# A minibinder against bacterial methylmalonyl-CoA mutase

Target, bacterial methylmalonyl-CoA mutase (possibly one domain of it): MYKKIRVLVGKPGLDGHDRGAKVVAAALRDAGMEVVYTGLHQTCESIVEAAVQEDVDIIGLSILSGAHMTIFSRILKLLKAKKAIDILVIGGGIIPDDDMKRLQRMGVRKLFGPGTPTSEIVDWIKANAGKSKKRPAKKTRRTRRAPKKSTK

Starting binder: DEIEERKKEIIELIRKNLPDYEIESIEVAPGEYGPNGSGYFKTREEAEEEVLKLLEEKSKGNYNAFPRYSKESGLYIVFLVKLREKTEEERRQ

Structure prediction before any mutation:
Amino acid sequence: MYKKIRVLVGKPGLDGHDRGAKVVAAALRDAGMEVVYTGLHQTCESIVEAAVQEDVDIIGLSILSGAHMTIFSRILKLLKAKKAIDILVIGGGIIPDDDMKRLQRMGVRKLFGPGTPTSEIVDWIKANAGKSKKRPAKKTRRTRRAPKKSTK
Amino acid sequence: DEIEERKKEIIELIRKNLPDYEIESIEVAPGEYGPNGSGYFKTREEAEEEVLKLLEEKSKGNYNAFPRYSKESGLYIVFLVKLREKTEEERRQ
Repeated sequence: MYKKIRVLVGKPGLDGHDRGAKVVAAALRDAGMEVVYTGLHQTCESIVEAAVQEDVDIIGLSILSGAHMTIFSRILKLLKAKKAIDILVIGGGIIPDDDMKRLQRMGVRKLFGPGTPTSEIVDWIKANAGKSKKRPAKKTRRTRRAPKKSTK
Repeated sequence: DEIEERKKEIIELIRKNLPDYEIESIEVAPGEYGPNGSGYFKTREEAEEEVLKLLEEKSKGNYNAFPRYSKESGLYIVFLVKLREKTEEERRQ
């Protein structure tokens, strides 16, 4: 059995509206994905910490404030520092085309424009998640049931 | 004037993207390079860093912040927006 796709949906600060993020989260869940929804007022550090702790496949961010270059750059840098660059970063919001190109060159895998149907987001995630994930997906580790962060 | 034009743009953006919120105020954030110690910044990067700092510092309130380029000054202005959740009556309108 392969594992379900796990998506963290994050909103740093009061950036974007809460109902839209909840609608996206619900669509992802209806498509059979596991969703970690962080709510509002999250820092870049708390978002990455949650993503690594929950072992997500994707971080999805919705950015309205115009600080998207700094936010995405910081998320990507934090993932690299935690050796978690296999986690895909995607996003949306009001992002000018030139900025989208720059963010994609920096490592953001997909940026959705405003008004993108949730089905398009779901389809993209299904087509792209897991292909770059390097997890042992098919084997259980019966002999190692203790938490991984013990002294092992 | 340019400040009022930038505020109008921010108002429209918020109404479209934060429909559950009403704007209580829009002001230029404090800083060093603008009139009366207001938040004007030499680079876009500095303005974006200030926006993120404001969002984190004011995370207990309903705030957003927006950088906007000013052709008149050649600098980036940071606007701080205080919001409140709409009442049920306001949402029906």

All structures and binding effects described here were computed rather than measured.

## The binder's second strand and its neighbours

The first variant, p.Ala65Asn/p.Pro67Thr, merited a look because it was predicted to impair binding severely. In the starting binder, Ala65 grazed target Ser65 and Pro67 rested against target Gly66. With both swaps, no reliable binding pose emerged. This target loop may leave little room for new polar groups, although neither swap was tested alone.

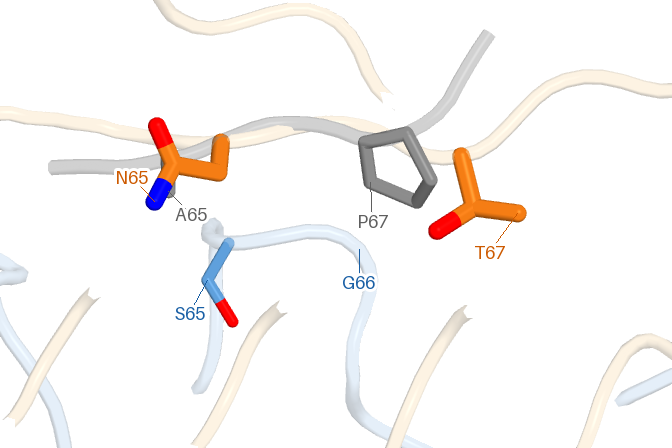
Binder swaps p.Ala65Asn/p.Pro67Thr beside target Ser65 and Gly66, with old side chains in gray, new ones in orange and target residues in blue. These views use one predicted model apiece and draw its polar contacts as dashes; only those that persist from model to model count as bonds in the text.

The variant p.Leu18Tyr/p.Phe66Val was classed as strongly affinity-reducing in the prediction. Binder Leu18, in a loop, had touched target His17 and Leu64, while binder Phe66 had covered target Leu64 and Ser65. The variant could not be placed with confidence. Enlarging one side chain and shrinking the other may have spoiled their shared fit around the target's leucine.

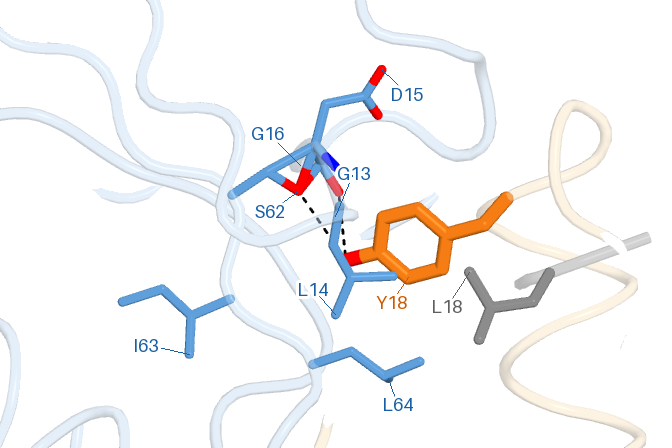
Binder swap p.Leu18Tyr with target Gly13 to Gly16 and Ser62 to Leu64.

The binder bearing p.Phe66Asp was predicted to underperform the incumbent, the best design so far and still the starting one. The aromatic ring had lain against target Leu64 and Ser65, whereas aspartate made no lasting contact. A short, charged side chain that prefers water was probably a poor substitute for that broad nonpolar surface.

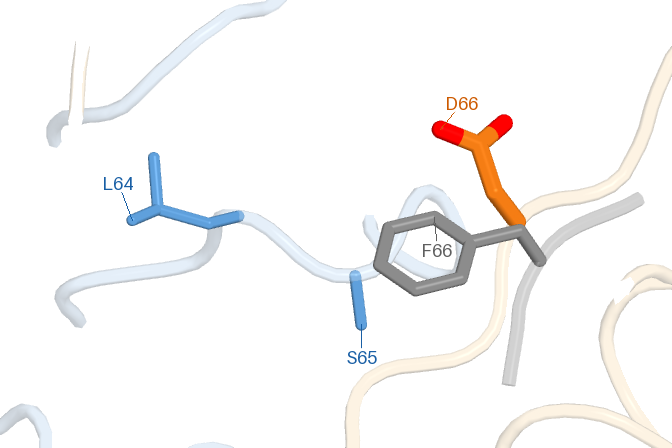
Binder swap p.Phe66Asp with target Leu64 and Ser65.

The modelled interface of p.Val51Ile/p.Asn64Ser was better than the incumbent's. In the binder's second helix, Ile51 kept valine's contact with target Ala67 while adding a carbon. On the strand, binder Asn64 had hydrogen-bonded to the backbone of target Leu14, and serine bonded instead to that of target Leu64. Binder Glu48 and Leu52 also gained packing against target Thr70 and Ala67, respectively. Either swap could have improved the seating, and both were carried forward.

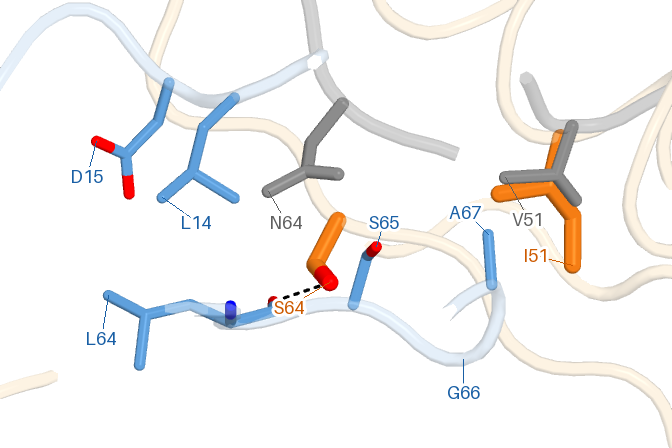
Binder swaps p.Val51Ile/p.Asn64Ser with target Leu14, Asp15 and Leu64 to Ala67.

When p.Asn62Pro/p.Ala65Lys was introduced, the predicted complex was far weaker. Binder Asn62, in a loop, had touched target His17, and binder Ala65 had shared a backbone-to-backbone hydrogen bond with target Gly66. No convincing pose remained. Proline restricts the backbone and lysine adds bulk and charge, so either might have disturbed this close approach.

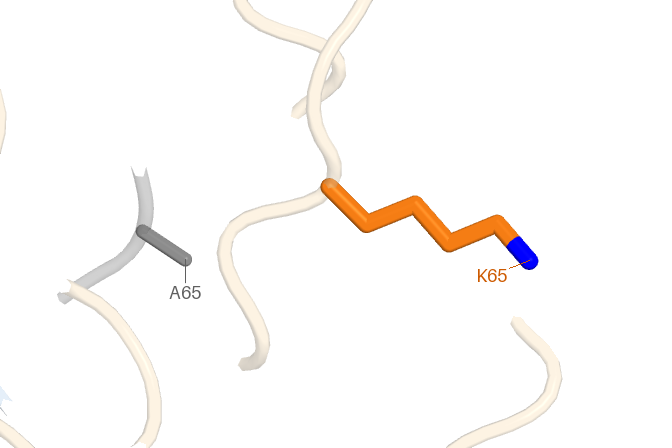
Binder swap p.Ala65Lys, with the variant laid onto the earlier design's pose and no target residue near enough to draw.

## The face of the binder's second helix

The swap p.Glu48Thr deserved attention because it sharply reduced predicted binding. Binder Glu48 had stretched along target Gly66, Ala67, Met69 and Thr70, hydrogen-bonding to the backbone of the last two and to the threonine side chain. A carboxylate suits the exposed backbone amides near the start of a helix. Threonine was probably too short to reach them, and the variant had no dependable pose.

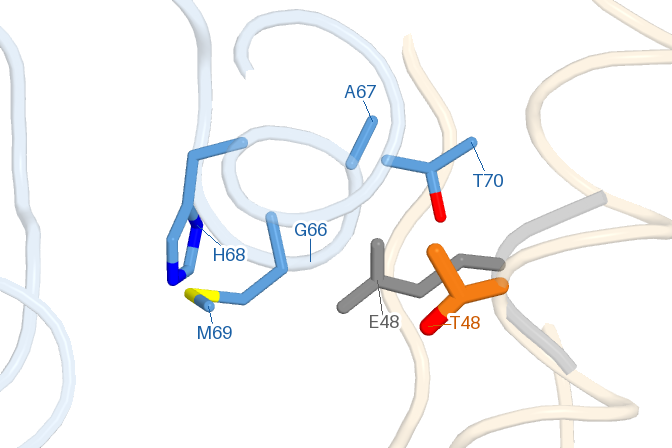
Binder swap p.Glu48Thr with target Gly66 to Thr70.

Prediction classed p.Ile51His/p.Asn62Glu as greatly affinity-reducing. Binder Ile51 had sat against target Ala67, and binder Asn62 against target His17, but the variant's placement was uncertain. A polar ring may fit poorly against alanine's methyl group, though its effect could not be separated from that of the glutamate.

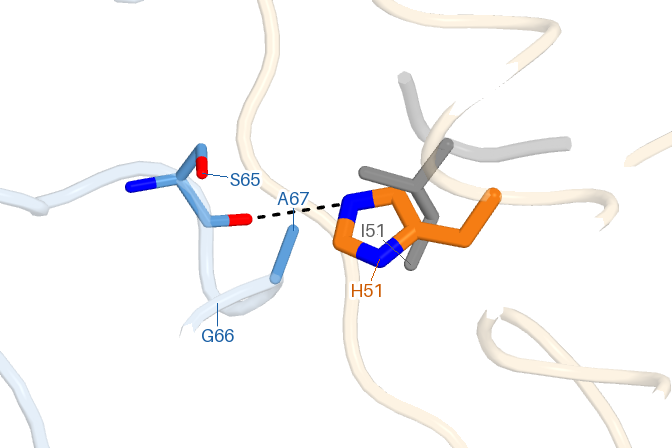
Binder swap p.Ile51His with target Ser65, Gly66 and Ala67.

The binder carrying p.Asn17Leu/p.Leu52Glu fell far short of the incumbent in predicted binding. Asn17, in the binder's first helix, had met target Ile94 and Pro114, and binder Leu52 had packed against target Ala67 and Ile71. No trustworthy pose was found. Placing a charge on the latter nonpolar patch was a plausible cause, although the swap in the first helix may also have contributed.

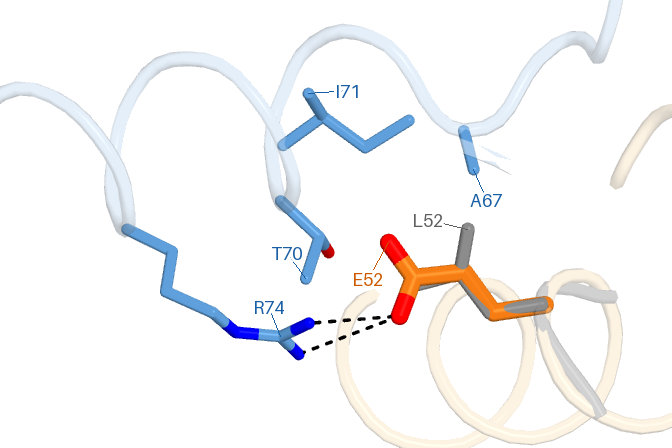
Binder swap p.Leu52Glu with target Ala67, Thr70, Ile71 and Arg74.

## Around target Leu64 and Ile94, and outside the contact surface

For p.Leu18Val/p.Arg68Ser, the computed interface was better than the incumbent's. Binder Leu18 had touched target Leu64 and Ile94, and valine kept only the first of these contacts in this model. Neither arginine nor serine at binder position 68, on the second strand, engaged the target steadily, and binder Glu48 lost its packing against target Thr70. The contacts did not explain the gain. Both swaps joined the incumbent.

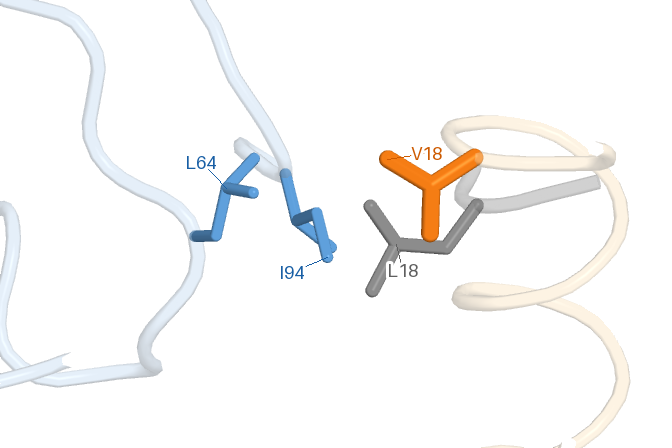
Binder swap p.Leu18Val with target Leu64 and Ile94.

With p.Phe66Ser/p.Leu83Gln in place, the modelled complex was much weaker. Binder Phe66 had by now lain across target Ser65, Gly66 and Ile94, while Leu83, on the binder's third strand, had touched target His17. Both swaps replaced nonpolar side chains with polar ones, and no reliable pose survived. Given the earlier aspartate result, loss of the ring was probably part of the cause.

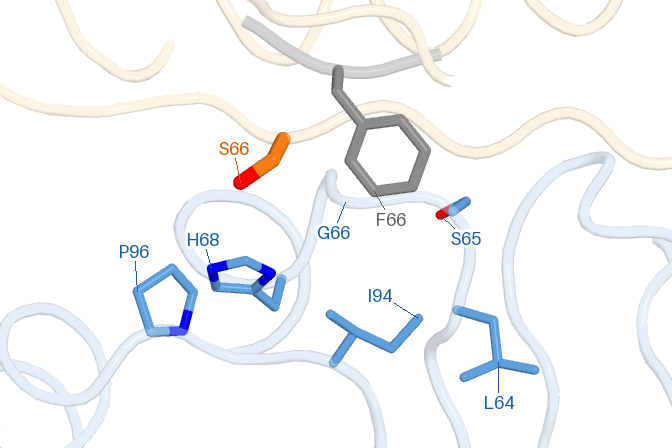
Binder swap p.Phe66Ser with target Leu64 to Gly66, His68, Ile94 and Pro96.

The swap p.Lys58Tyr was of interest because it improved predicted binding. Neither side chain at this position, late in the binder's second helix, held a steady contact with the target. Elsewhere, binder Glu48 regained its packing against target Thr70 as binder Leu52 lost its own, and binder Tyr21 and Leu83 parted from target His17. The effect may have been indirect, since these shifts offered no clear explanation. Tyr58 was retained in the incumbent.

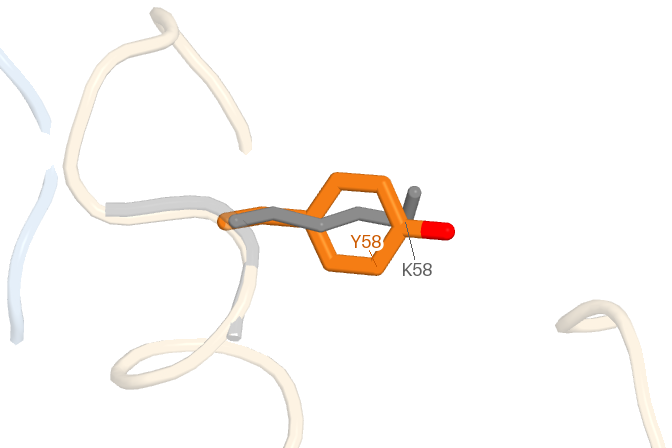
Binder swap p.Lys58Tyr, with no target residue near enough to draw.

On its own, p.Phe66Val was classed as strongly reducing predicted affinity. Where the ring had pressed against target Ser65, Gly66 and Ile94, valine only brushed the last two. Binder Leu13 also lost target Pro96, and binder Val18 lost the contact with target Ile94 that it made in the incumbent. A salt bridge to target Arg19 passed from binder Glu85 to binder Asp20. Nonpolar character alone seemed insufficient here without the ring's size and reach.

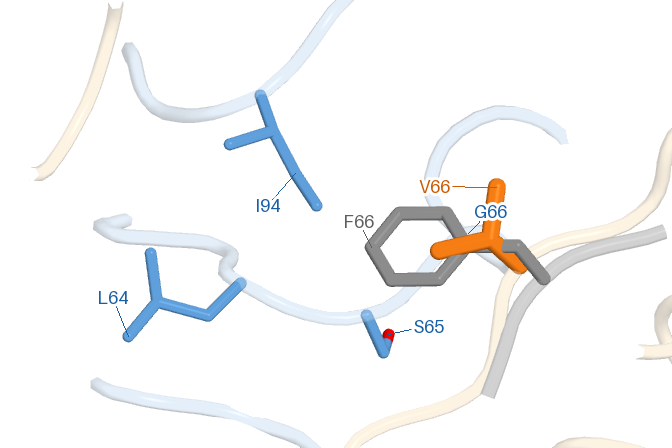
Binder swap p.Phe66Val with target Leu64, Ser65, Gly66 and Ile94.

## Polar side chains near target His68 and His17

The binder bearing p.Glu48Tyr was predicted to perform about like the incumbent. Tyrosine gave up glutamate's hydrogen bonds to target Met69 and Thr70, but bonded to target His68 and Asp99 and packed against both, as well as target Met69. The binder's first helix gained contacts with target Ile94 and Pro114, while binder Arg44, Glu49 and Ile51 each lost an interaction. Unlike threonine, tyrosine was apparently long enough to find compensating partners. The incumbent kept Glu48.

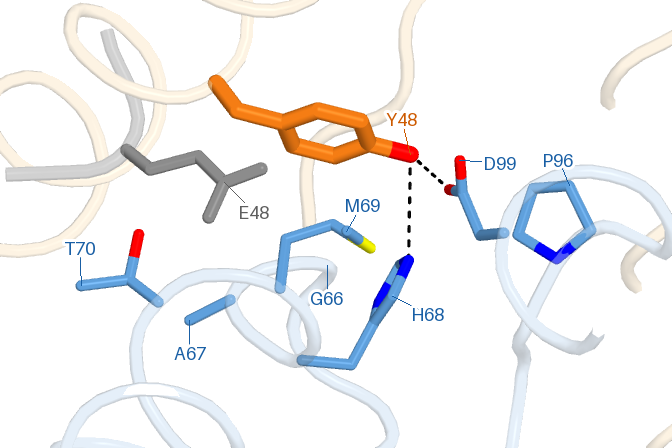
Binder swap p.Glu48Tyr with target Gly66 to Thr70, Pro96 and Asp99.

The computed interface of p.Asn62Asp was roughly equal to the incumbent's. Binder Asn62 now only skimmed target Gly16, and aspartate skimmed target His17 instead. So light a contact probably explained why a charge of similar size was tolerated. The swap was not kept.

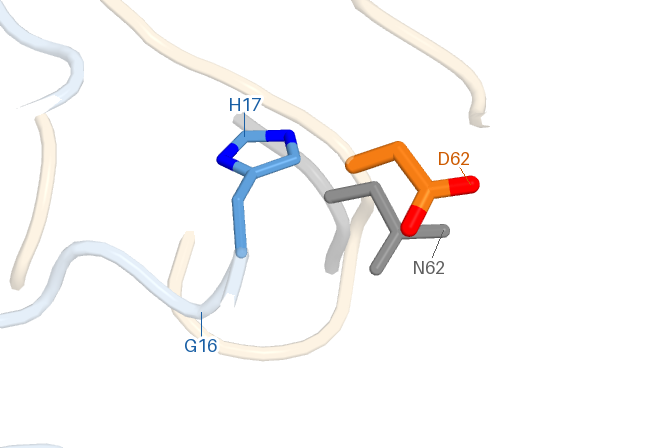
Binder swap p.Asn62Asp with target Gly16 and His17.

## The target loops bearing Leu14, His41 and Leu64

When p.Leu55Thr was introduced, the predicted complex was weaker. Leu55, in the binder's second helix, had rested on target Gly13 and Leu14. Threonine kept both contacts, reached target His41 and added a hydrogen bond to the backbone of target Leu14. Other contacts appeared elsewhere, although binder Glu85 lost its salt bridge to target Arg19. That loss, or the cost of burying a hydroxyl in place of leucine, may have outweighed the additions.

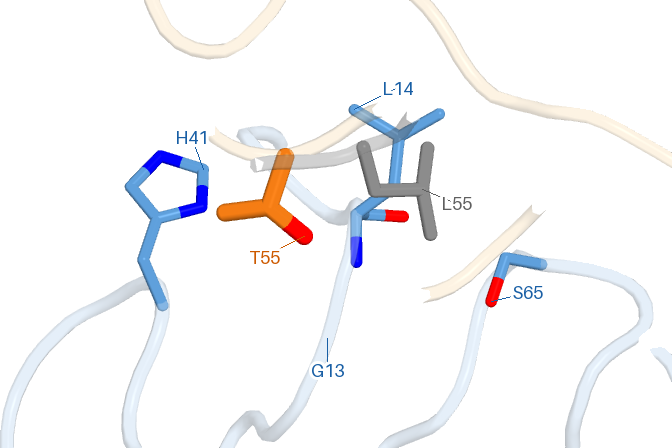
Binder swap p.Leu55Thr with target Gly13, Leu14, His41 and Ser65.

The reversal p.Ile51Val/p.Ser64Asn was worth examining because it greatly impaired predicted binding. Binder Ile51 had covered target Gly66 and Ala67, whereas valine reached only the alanine. Binder Asn64 lost serine's hydrogen bond to the backbone of target Leu64 and merely grazed its surroundings, without recovering its original bond to target Leu14. This supported the value of the earlier pair but again left their shares unresolved.

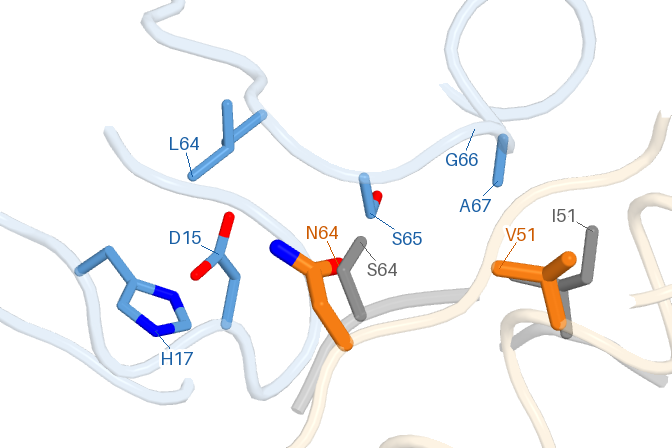
Binder swaps p.Ile51Val/p.Ser64Asn with target Asp15, His17 and Leu64 to Ala67.

The variant p.Ile14Leu/p.Ser59Tyr was classed by prediction as affinity-reducing. At position 14 of the binder's first helix, both isomers made only glancing contact with target Ile94. Binder Ser59, in a loop, had lightly touched target His41, and tyrosine found no steady partner. Binder Leu13 lost target Pro96, while binder Asn17 and Tyr21 gained target Pro114 and His17, respectively. These mixed changes gave no clear reason for the decline.

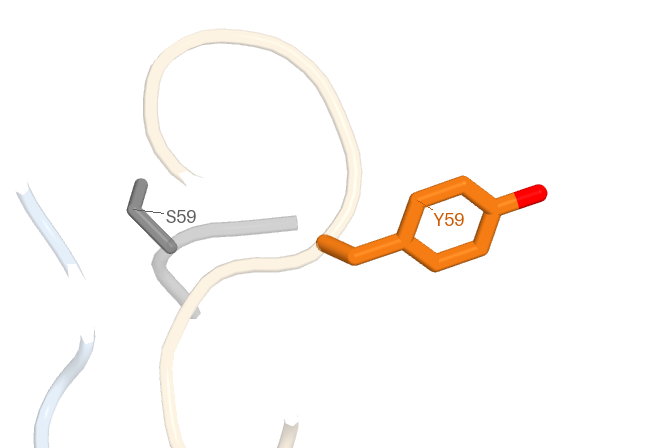
Binder swap p.Ser59Tyr, with the old binder laid onto the new pose and no target residue near enough to draw.

## The whole interface

The best design carried p.Leu18Val/p.Val51Ile/p.Lys58Tyr/p.Asn64Ser/p.Arg68Ser. It was predicted to bind far better than the starting binder, and its interface was modelled with confidence.

Final binder: DEIEERKKEIIELIRKNVPDYEIESIEVAPGEYGPNGSGYFKTREEAEEEILKLLEEYSKGNYSAFPSYSKESGLYIVFLVKLREKTEEERRQ

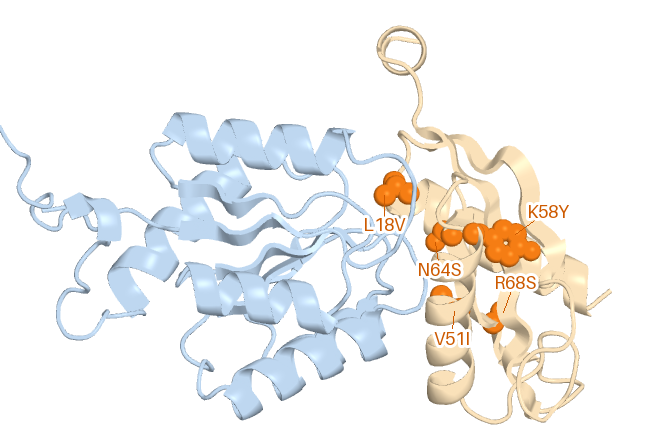
The whole final complex, with the target in pale blue, the binder in pale orange and side chains that differ from the start as orange spheres.

The predictions favored a binder that fitted closely around target Leu64 to Ile71 with one strand and one helix. On the binder's strand, they favored a large aromatic side chain, Phe66, flanked by compact Ala65 and Pro67, with Ser64 and the backbone of Ala65 hydrogen-bonding to the target's main chain. On the binder's helix, they favored aliphatic Ile51, Leu52 and Leu55, and a long hydrogen-bonding side chain at position 48, either glutamate or tyrosine. The evidence was most direct for binder positions 48, 55 and 66, which were each changed alone.

Around this core, binder Leu13, Val18 and Tyr21 covered the nonpolar patch of target Leu64, Ile94 and Pro96. Binder Lys16, Arg44, Glu49 and Glu85 formed modelled salt bridges with target Asp97, Asp99, Arg74 and Arg19, respectively, though none was tested by a swap. Binder Tyr58 and the pairing of Val18 with Ser68 were favored for reasons the contacts did not reveal.

The predictions argued against shrinking binder Phe66, even to a nonpolar residue, and against threonine at binder position 48 or 55. Less directly, paired swaps cautioned against polar or charged groups at binder positions 51 and 52, and against added bulk at 65. Extra contacts alone did not ensure better predicted binding.